# Substitutions in a nanobody directed at a bacterial DUF5655 protein

The target was a bacterial DUF5655 domain-containing protein, possibly a single domain of it, and the starting binder was a nanobody of 119 residues.

Target sequence: MGNHVEIETFIDQWPESSNGCQAVFSRLYDFLKRLSGTRIEFHARPGITYSLRGVPQNDSHYPLFVMIDVIDDQPRWLSVCFYEQLVNDAEGRGDTVPGGLLGEDGLCFDVESEDEELIHYLMQLIAEACEAVGE

Starting nanobody: QVQLAETGGGLVQPGGARTLSCAASESFDNFDVVGWYRQAPGKPRELVAEILGKTFKNYGDSLKGRFTISRDNAANTVNLQMNNLAPEDTALYYCNAGRYIPSGSEDYWGQGTQVTVSS

Folding the sequences together gives this model.
């Protein structure tokens, strides 16, 4: 659906960096692609952010279930955001960011390295959000 | 060296039901994806059902409703309930578990358990 060639090109053209965020973004993208009943949107603002969004295929109260933003700093890093109502952050790892999710408050996670525990925790939250948005 | 072991296969009459179970040598919580595939003779292996991120369930085409995947955390098993079985469901059923890693993915497969639907 949609933007996969553009997203894969974006990953391939990622500036070289030692922090591993290209690999993290690619892993989260591969996981996101596997979720049935969803679409992926990609919104690029070069030099500022590149927004990968998981979107429910049918109409929902929420416009997306996850937003994975690449912050175009040196080096690049990721901000992964959810609406608080879609996930249970049982480990308390996220921060509420006022207006951080399409003008609404978001529960957001900063990813600045290949933190394996955080990455797998985020996959769990993405799956939870995807399920919740379809209810 | 993850070991997956399927049980519950066998001969079933059309319209019957059967539950398959997959046990693992380590906690299923260590995987991003767990599930069931099947392969009939002369056909490609196909997805039956899987659980992503411990909660989200995918099913193969036209199997949702008849087949249900679940986890039993206390038993550390991944189970497949199959209802209203038809000869077309005859296949070798495989447990699969996978994890995303920096170098791609790691996937583990069981040896499979045969389900045969006959008249």
């Amino acid at each position: 659906m949609g933007n996969h060639v553009e997203i894969e090109t974006f990953i391939d053209q990622w500036p070289e960096s030692s922090n591993g965020c290209q690999a993290v973004f690619s892993r989260l993208y591969d996981f996101l692609k596997r979720l049935s009943g969803t679409r992926i949107e990609f919104h690029a603002r070069p030099g500022i952010t590149y927004s990968l969004r998981g979107v429910p295929q049918n109409d929902s109260h929420y416009p997306l279930f996850v937003m994975i933003d690449v912050i175009d700093d040196q080096p690049r890093w990721l901000s992964v955001c959810f609406y608080e109502q879609l996930v249970n952050d049982a480990e308390g790892r996220g921060d509420t960011v006022p207006g951080g999710l399409l003008g609404e408050d978001g529960l957001c996670f900063d990813v600045e390295s290949e933190d394996e525990e955080l990455i797998h925790y985020l996959m769990q939250l993405i799956a939870e959000a995807c399920e919740a948005v379809g209810e | 060296q993850v070991q997956l072991a399927e049980t519950g296969g066998g001969l079933v009459q059309p319209g019957g039901a059967r539950t398959l179970s997959c046990a693992a040598s380590e906690s299923f919580d260590n995987f991003d994806v767990v599930g069931w595939y099947r392969q009939a003779p002369g056909k490609p292996r196909e997805l039956v059902a899987e659980i992503l991120g411990k909660t989200f369930k995918n099913y193969g085409d036209s199997l949702k409703g008849r087949f249900t995947i679940s986890r039993d955390n206390a038993a550390n098993t991944v189970n497949l309930q199959m209802n209203n079985l038809a000869p077309e469901d005859t296949a070798l059923y495989y447990c699969n578990a996978g994890r995303y890693i920096p170098s791609g993915s790691e996937d583990y497969w069981g040896q499979g358990t045969q389900v045969t639907v006959s008249s």

All structures and binding outcomes described here were computed, and none was measured. Residues are numbered sequentially along each chain, not by an antibody scheme.

The starting design lay against two helical stretches of the target and an adjoining loop. In its CDR1, Asp32 hydrogen-bonded to target His120 and lay against Met123, while Val33 touched target Arg34. CDR2 offered Glu50 in a salt bridge with Arg34, Leu52 against target Phe31, Arg34 and Leu35, and Phe56 across target Leu35, Ala127, Cys130 and Glu131. Its Lys54 hydrogen-bonded to target Gln124, and its Asn58 to target Arg34 and Ser36. In CDR3, Tyr100 reached target Arg27, Asp30, Phe31, Arg34 and Met123, and Pro102 touched target Glu114.

In each round, a script made substitutions in the best design so far, called the parent sequence.

## Round 1: K54L+Y100F

The pair K54L+Y100F gave a better predicted binder and became the parent sequence. In CDR2, Leu54 rested against target Gln124, where lysine had made a hydrogen bond. In CDR3, Phe100 gave up the tyrosine's hydrogen bond to target Arg34, but kept its backbone bond to Arg27 and its packing against Asp30, Phe31 and Met123. Both substitutions exchanged polar bonding for nonpolar contact, and this round could not apportion the credit.

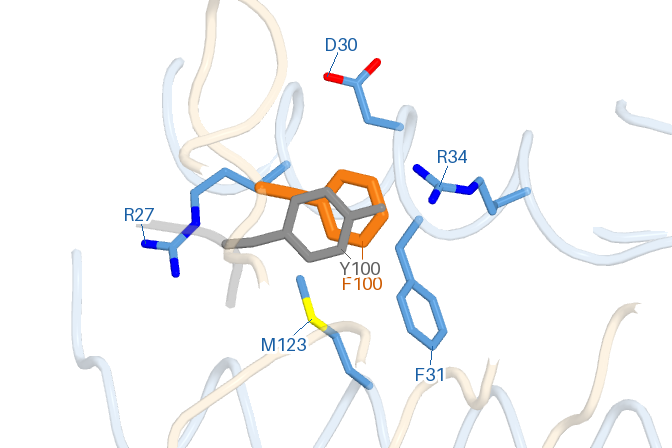
Y100F beside target Arg27, Asp30, Phe31, Arg34 and Met123, with the old side chain in gray, the new one in orange and target residues in blue. Only one of the repeated predictions is pictured each time, with dashes for its possible hydrogen bonds; some don't hold up in repeat predictions, and the text doesn't count them.

## Round 2: I101A

I101A was predicted to be very harmful and was not retained. Ile101 in CDR3 had only grazed target Arg27 and Asp30, and alanine grazed Ser26 instead. Yet the nanobody shifted, and its CDR2 lost contacts with target Leu35, Gln124 and Cys130. The isoleucine may have served mainly to support the shape of its own loop.

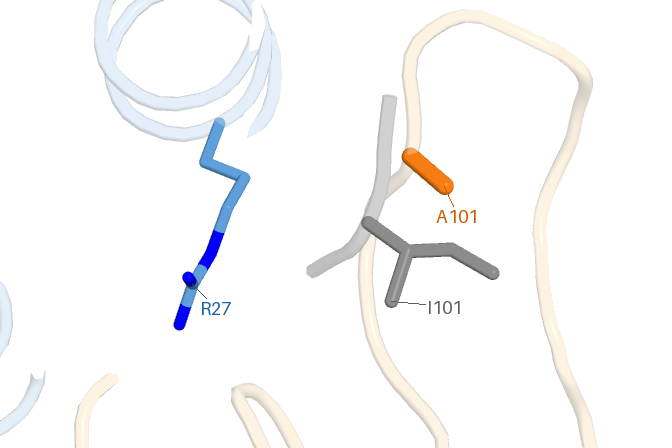
I101A near target Arg27.

## Round 3: P102S

P102S was expected to enhance affinity, and it joined the parent sequence. The CDR3 proline had by now come to lie against target Ala23 and Arg27. Serine kept only the Ala23 contact, while binder Phe100 gained packing against target Arg34. Removing proline's backbone constraint may have let the loop settle more comfortably.

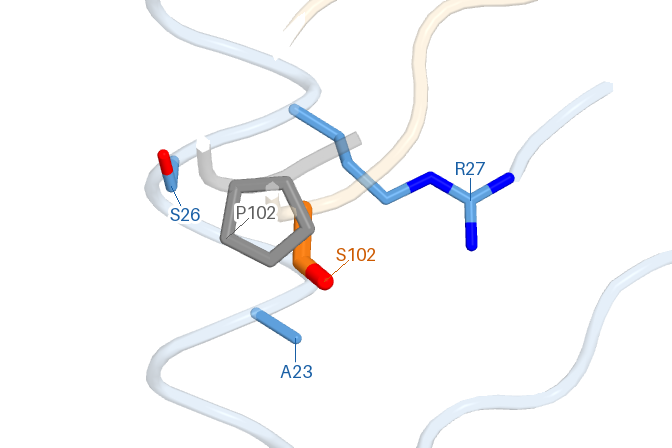
P102S with target Ala23, Ser26 and Arg27.

## Round 4: L52W+F100V

With L52W+F100V the nanobody was a far poorer predicted binder, so the parent sequence stood. No reliable binding position emerged. Binder Leu52 and Phe100 had both leaned on target Phe31 and Arg34, and the pair enlarged one side chain while shrinking the other. Either change could have spoiled the fit.

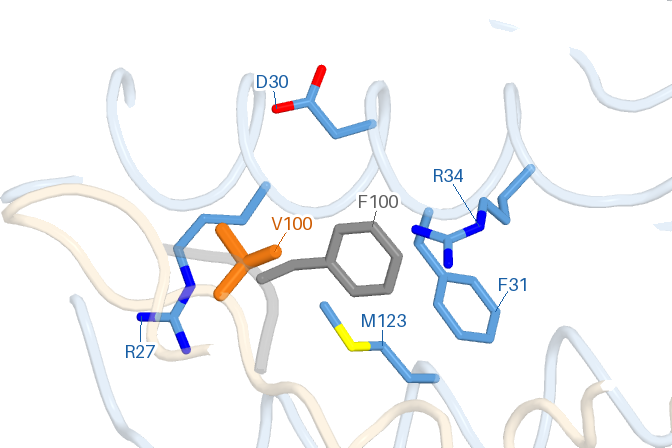
F100V, with the variant overlaid on the earlier pose, beside target Arg27, Asp30, Phe31, Arg34 and Met123.

## Round 5: G53S

G53S was expected to reduce affinity sharply and was dropped. Gly53 in CDR2 had skimmed target Phe31, Met123, Gln124 and Ala127. Serine pressed against Phe31 and Met123 and hydrogen-bonded to the backbone of Met123 and Gln124. However, binder Leu54 lost target Gln124, and binder Phe100 lost target Asp30. A side chain this close to the helix perhaps unseated other residues, at a cost the new bonds did not repay.

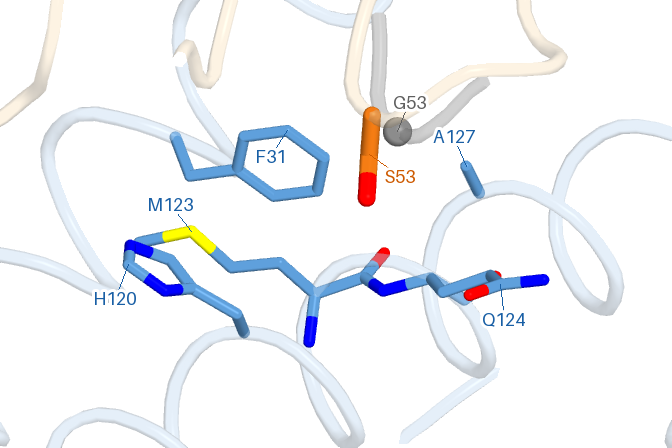
G53S with target Phe31, His120, Met123, Gln124 and Ala127.

## Round 6: D32L

The CDR1 substitution D32L was predicted to be strongly harmful, leaving the parent sequence unchanged. Leucine touched target His120 and Met123 but could not reproduce the aspartate's hydrogen bond to His120. Elsewhere, binder Tyr37 lost a hydrogen bond to target Arg34, and binder Arg99 a salt bridge to target Glu116. The histidine appeared to favor a polar partner here.

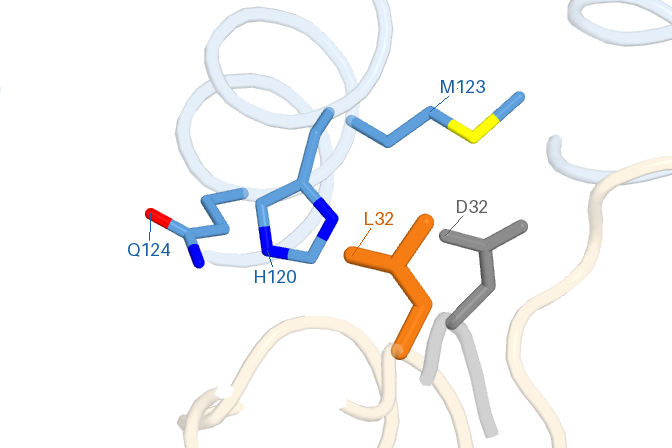
D32L beside target His120, Met123 and Gln124.

## Round 7: E50W

E50W made a much poorer predicted binder and was discarded. Glu50 in CDR2 had formed a salt bridge with target Arg34, whereas tryptophan lay against target Leu35. The pose moved, and binder Leu52 lost contact with both residues. Loss of the charge pair and the added bulk probably each contributed.

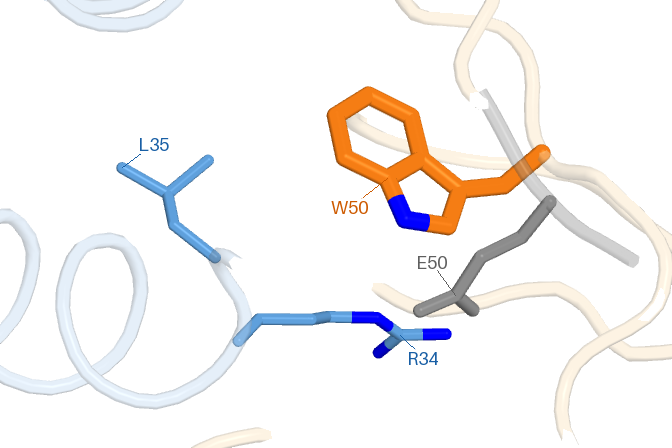
E50W with target Arg34 and Leu35.

## Round 8: L52G

A large reduction in affinity was predicted for L52G, which was not kept. The CDR2 leucine had nestled among target Phe31, Arg34 and Leu35, and with glycine the complex could not be modelled with confidence. Deleting the side chain presumably left this largely nonpolar patch unfilled.

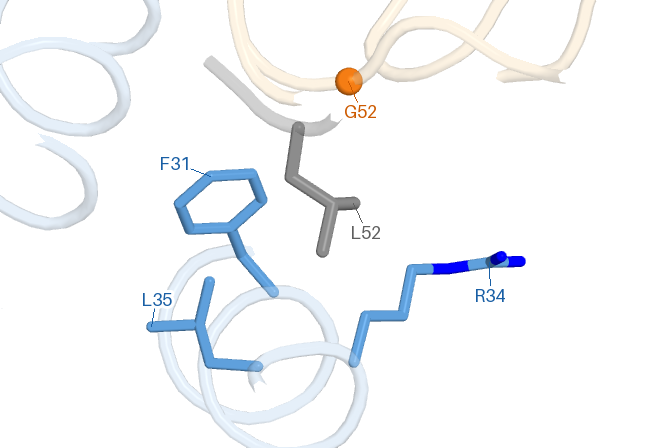
L52G beside target Phe31, Arg34 and Leu35.

## Round 9: L52D+I101S

Together, L52D+I101S were predicted to be very harmful, and neither was carried forward. Of the leucine's target partners, Asp52 retained only Phe31, while Ser101 in CDR3 brushed target Ser26, Arg27 and Asp30. The binder shifted, losing CDR2 contacts with target Arg34, Gln124 and Cys130. A carboxylate is costly to bury against a nonpolar surface, but shortening residue 101 had already done harm alone, so the blame could not be assigned.

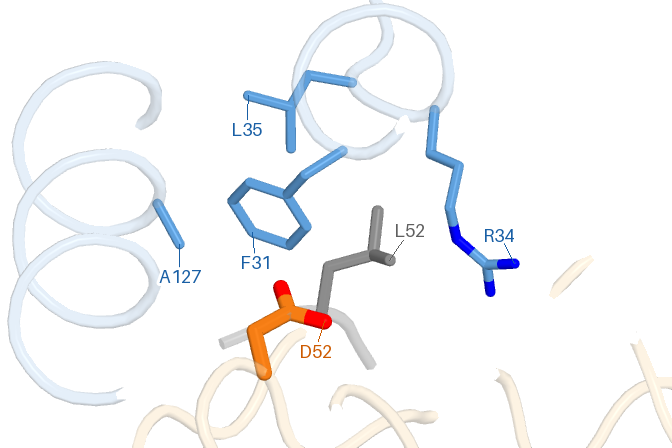
L52D with target Phe31, Arg34, Leu35 and Ala127.

## Round 10: G53Y+F56L

The CDR2 pair G53Y+F56L yielded a poorer predicted binder and was set aside. Tyr53 spread over target Phe31, His120, Met123, Gln124 and Ala127, which glycine had at most skimmed. Leu56 kept target Ala127, Cys130 and Glu131 but no longer reached Leu35, and binder Leu52 lost Leu35 too. The setback was smaller than with G53S alone, so bulk at position 53 was not a sufficient explanation.

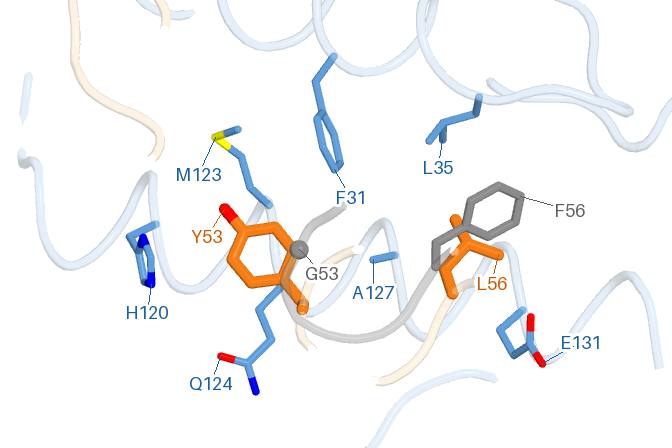
G53Y+F56L with target Phe31, Leu35, His120, Met123, Gln124, Ala127 and Glu131.

## Round 11: F100Y

The reversion F100Y was expected to reduce affinity, and the parent sequence kept phenylalanine. Tyrosine restored the hydrogen bond to target Arg34 in place of packing against it, while neighboring binder Arg99 lost its bonds to target Glu116 and His120. The hydroxyl may have cost more to strip of water than its bond returned. This result suggested that Y100F had contributed to the gain in round 1.

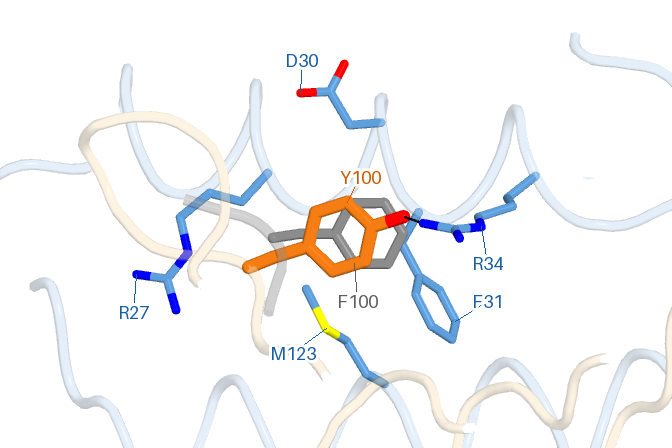
F100Y with target Arg27, Asp30, Phe31, Arg34 and Met123.

## Round 12: L52Y

L52Y was predicted to be severely harmful and went no further. Leucine had fitted against target Phe31, Arg34 and Leu35, but tyrosine left the binder without a dependable placement. Since glycine had fared similarly, the site seemed to accept neither an empty space nor a large ring.

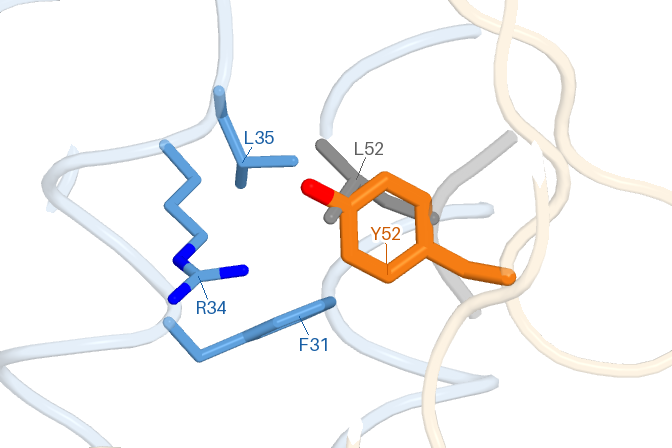
L52Y beside target Phe31, Arg34 and Leu35.

## Round 13: D32F+F56K

The variant D32F+F56K was a far poorer predicted binder and did not replace the parent sequence. Its position on the target was uncertain. Phenylalanine removed the CDR1 group that had hydrogen-bonded to target His120, and lysine put a charge where a CDR2 ring had covered target Leu35, Ala127 and Cys130. Either mismatch might have been enough.

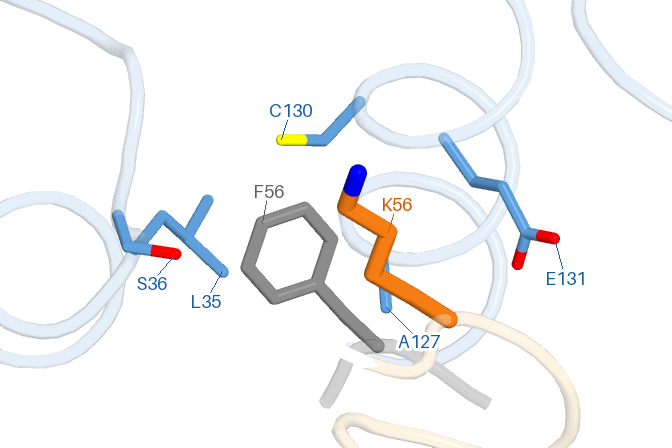
F56K with target Leu35, Ser36, Ala127, Cys130 and Glu131.

## Round 14: L52M

L52M was expected to reduce affinity greatly and was rejected. Although methionine is nonpolar and close to leucine in size, no trustworthy complex was obtained. The patch formed by target Phe31, Arg34 and Leu35 apparently called for leucine's branched shape as well as its hydrophobicity.

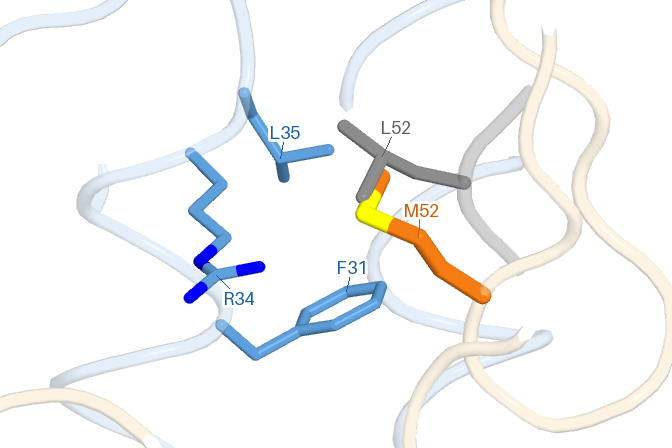
L52M beside target Phe31, Arg34 and Leu35.

## Round 15: D29L

D29L was predicted to be helpful and was adopted into the parent sequence. Asp29 in CDR1 had made no consistent target contact, whereas Leu29 hydrogen-bonded to target His120 through its backbone. Binder Thr55 gained a hydrogen bond to target Glu131. Binder Arg99 lost its bonds to target Glu116 and His120, but also an unfavorable approach to Arg27.

These contacts did not fully explain the gain, since the same backbone bond had appeared with aspartate in rounds 6 and 11. Removing a negative charge may have helped against this acidic target.

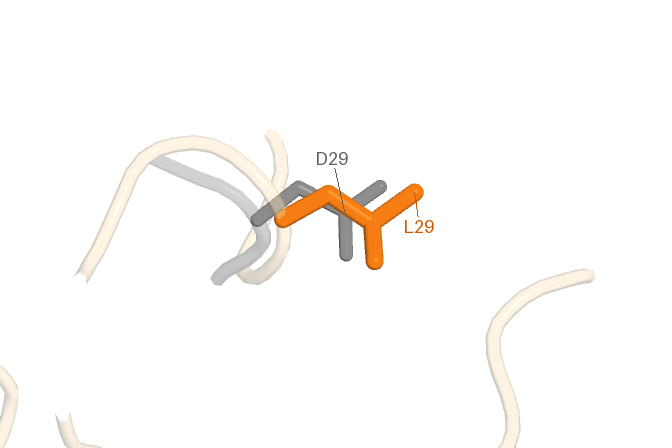
D29L, with no target residue close enough to be drawn.

## Round 16: F100Y

Applied to the new parent sequence, F100Y again gave a poorer predicted binder and was not kept. Tyrosine once more hydrogen-bonded to target Arg34 where phenylalanine had packed against it, and binder Tyr37 lost its own bond to that arginine. The preference for phenylalanine thus held in both backgrounds.

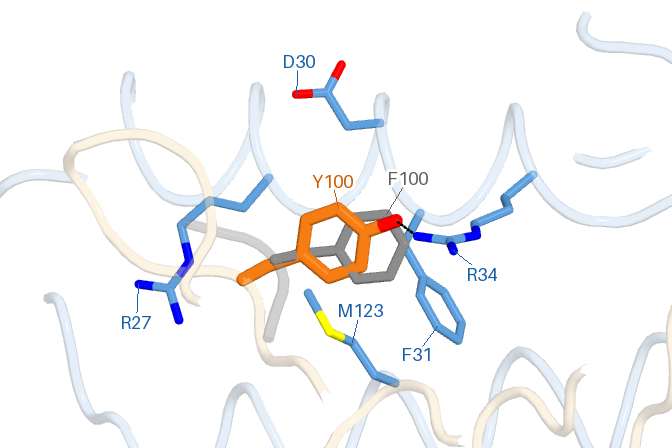
F100Y beside target Arg27, Asp30, Phe31, Arg34 and Met123.

## Round 17: I101V

I101V was predicted to be harmless but brought no clear gain, so isoleucine stayed. Both side chains only brushed target Arg27, and binder Ser102 traded contact with target Ala23 for a hydrogen bond to Glu114. Valine shares isoleucine's branching next to the backbone, which may have given the loop support that alanine and serine could not.

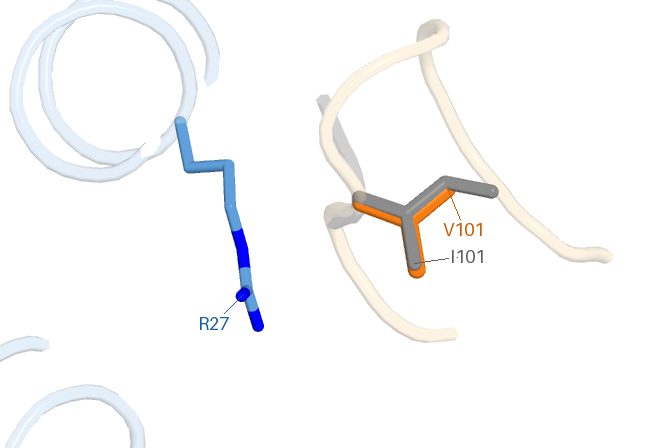
I101V near target Arg27.

## Round 18: F56L

On its own, F56L was expected to reduce affinity steeply, and it was not retained. As in round 10, leucine touched target Ala127, Cys130 and Glu131 but fell short of Leu35. Binder Asn58 also lost its hydrogen bond to the backbone of target Ser36. The phenyl ring seemed necessary to span the gap between the target's helix and loop.

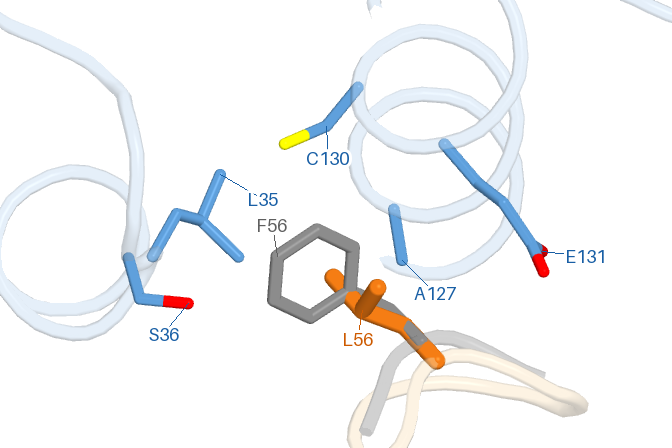
F56L with target Leu35, Ser36, Ala127, Cys130 and Glu131.

## The final design

The best design came from round 15 and carried D29L+K54L+Y100F+P102S. It was a far better predicted binder than the starting nanobody, and its interface was modelled with confidence.

Final sequence: QVQLAETGGGLVQPGGARTLSCAASESFLNFDVVGWYRQAPGKPRELVAEILGLTFKNYGDSLKGRFTISRDNAANTVNLQMNNLAPEDTALYYCNAGRFISSGSEDYWGQGTQVTVSS

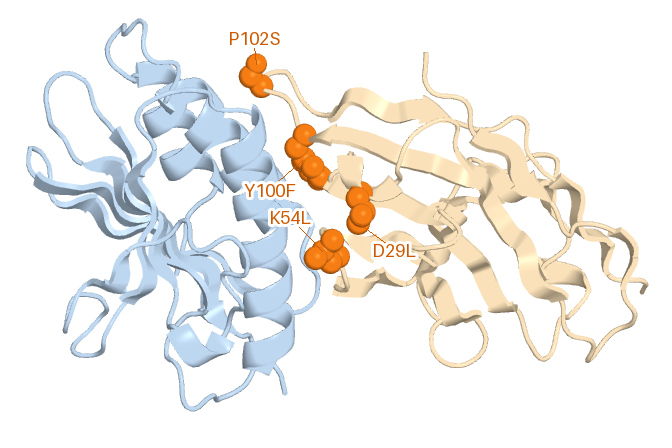
The final complex, with the target in pale blue, the binder in pale orange and the side chains that differ from the start as orange spheres.

## What the target wants from a binder

The predictions favored a closely fitted nonpolar center, with binder Leu52 and Phe100 sharing target Phe31 and Arg34, and binder Phe56 reaching from target Leu35 to the helix bearing Ala127. Around it they favored acidic side chains at binder positions 50 and 32, facing target Arg34 and His120. Binder Tyr37, Thr55 and Asn58 added hydrogen bonds but were never varied.

The models also preferred glycine at binder position 53, isoleucine or valine at 101, serine over proline at 102 and leucine over aspartate at 29. Leu54 was carried along, although its separate contribution was never tested.

The predictions argued against replacing Leu52, shrinking Phe56 or cutting Ile101 back to alanine, and against nonpolar replacements for Asp32 or Glu50. They also disfavored serine at position 53 and tyrosine at 100, where new hydrogen bonds came with weaker predicted binding.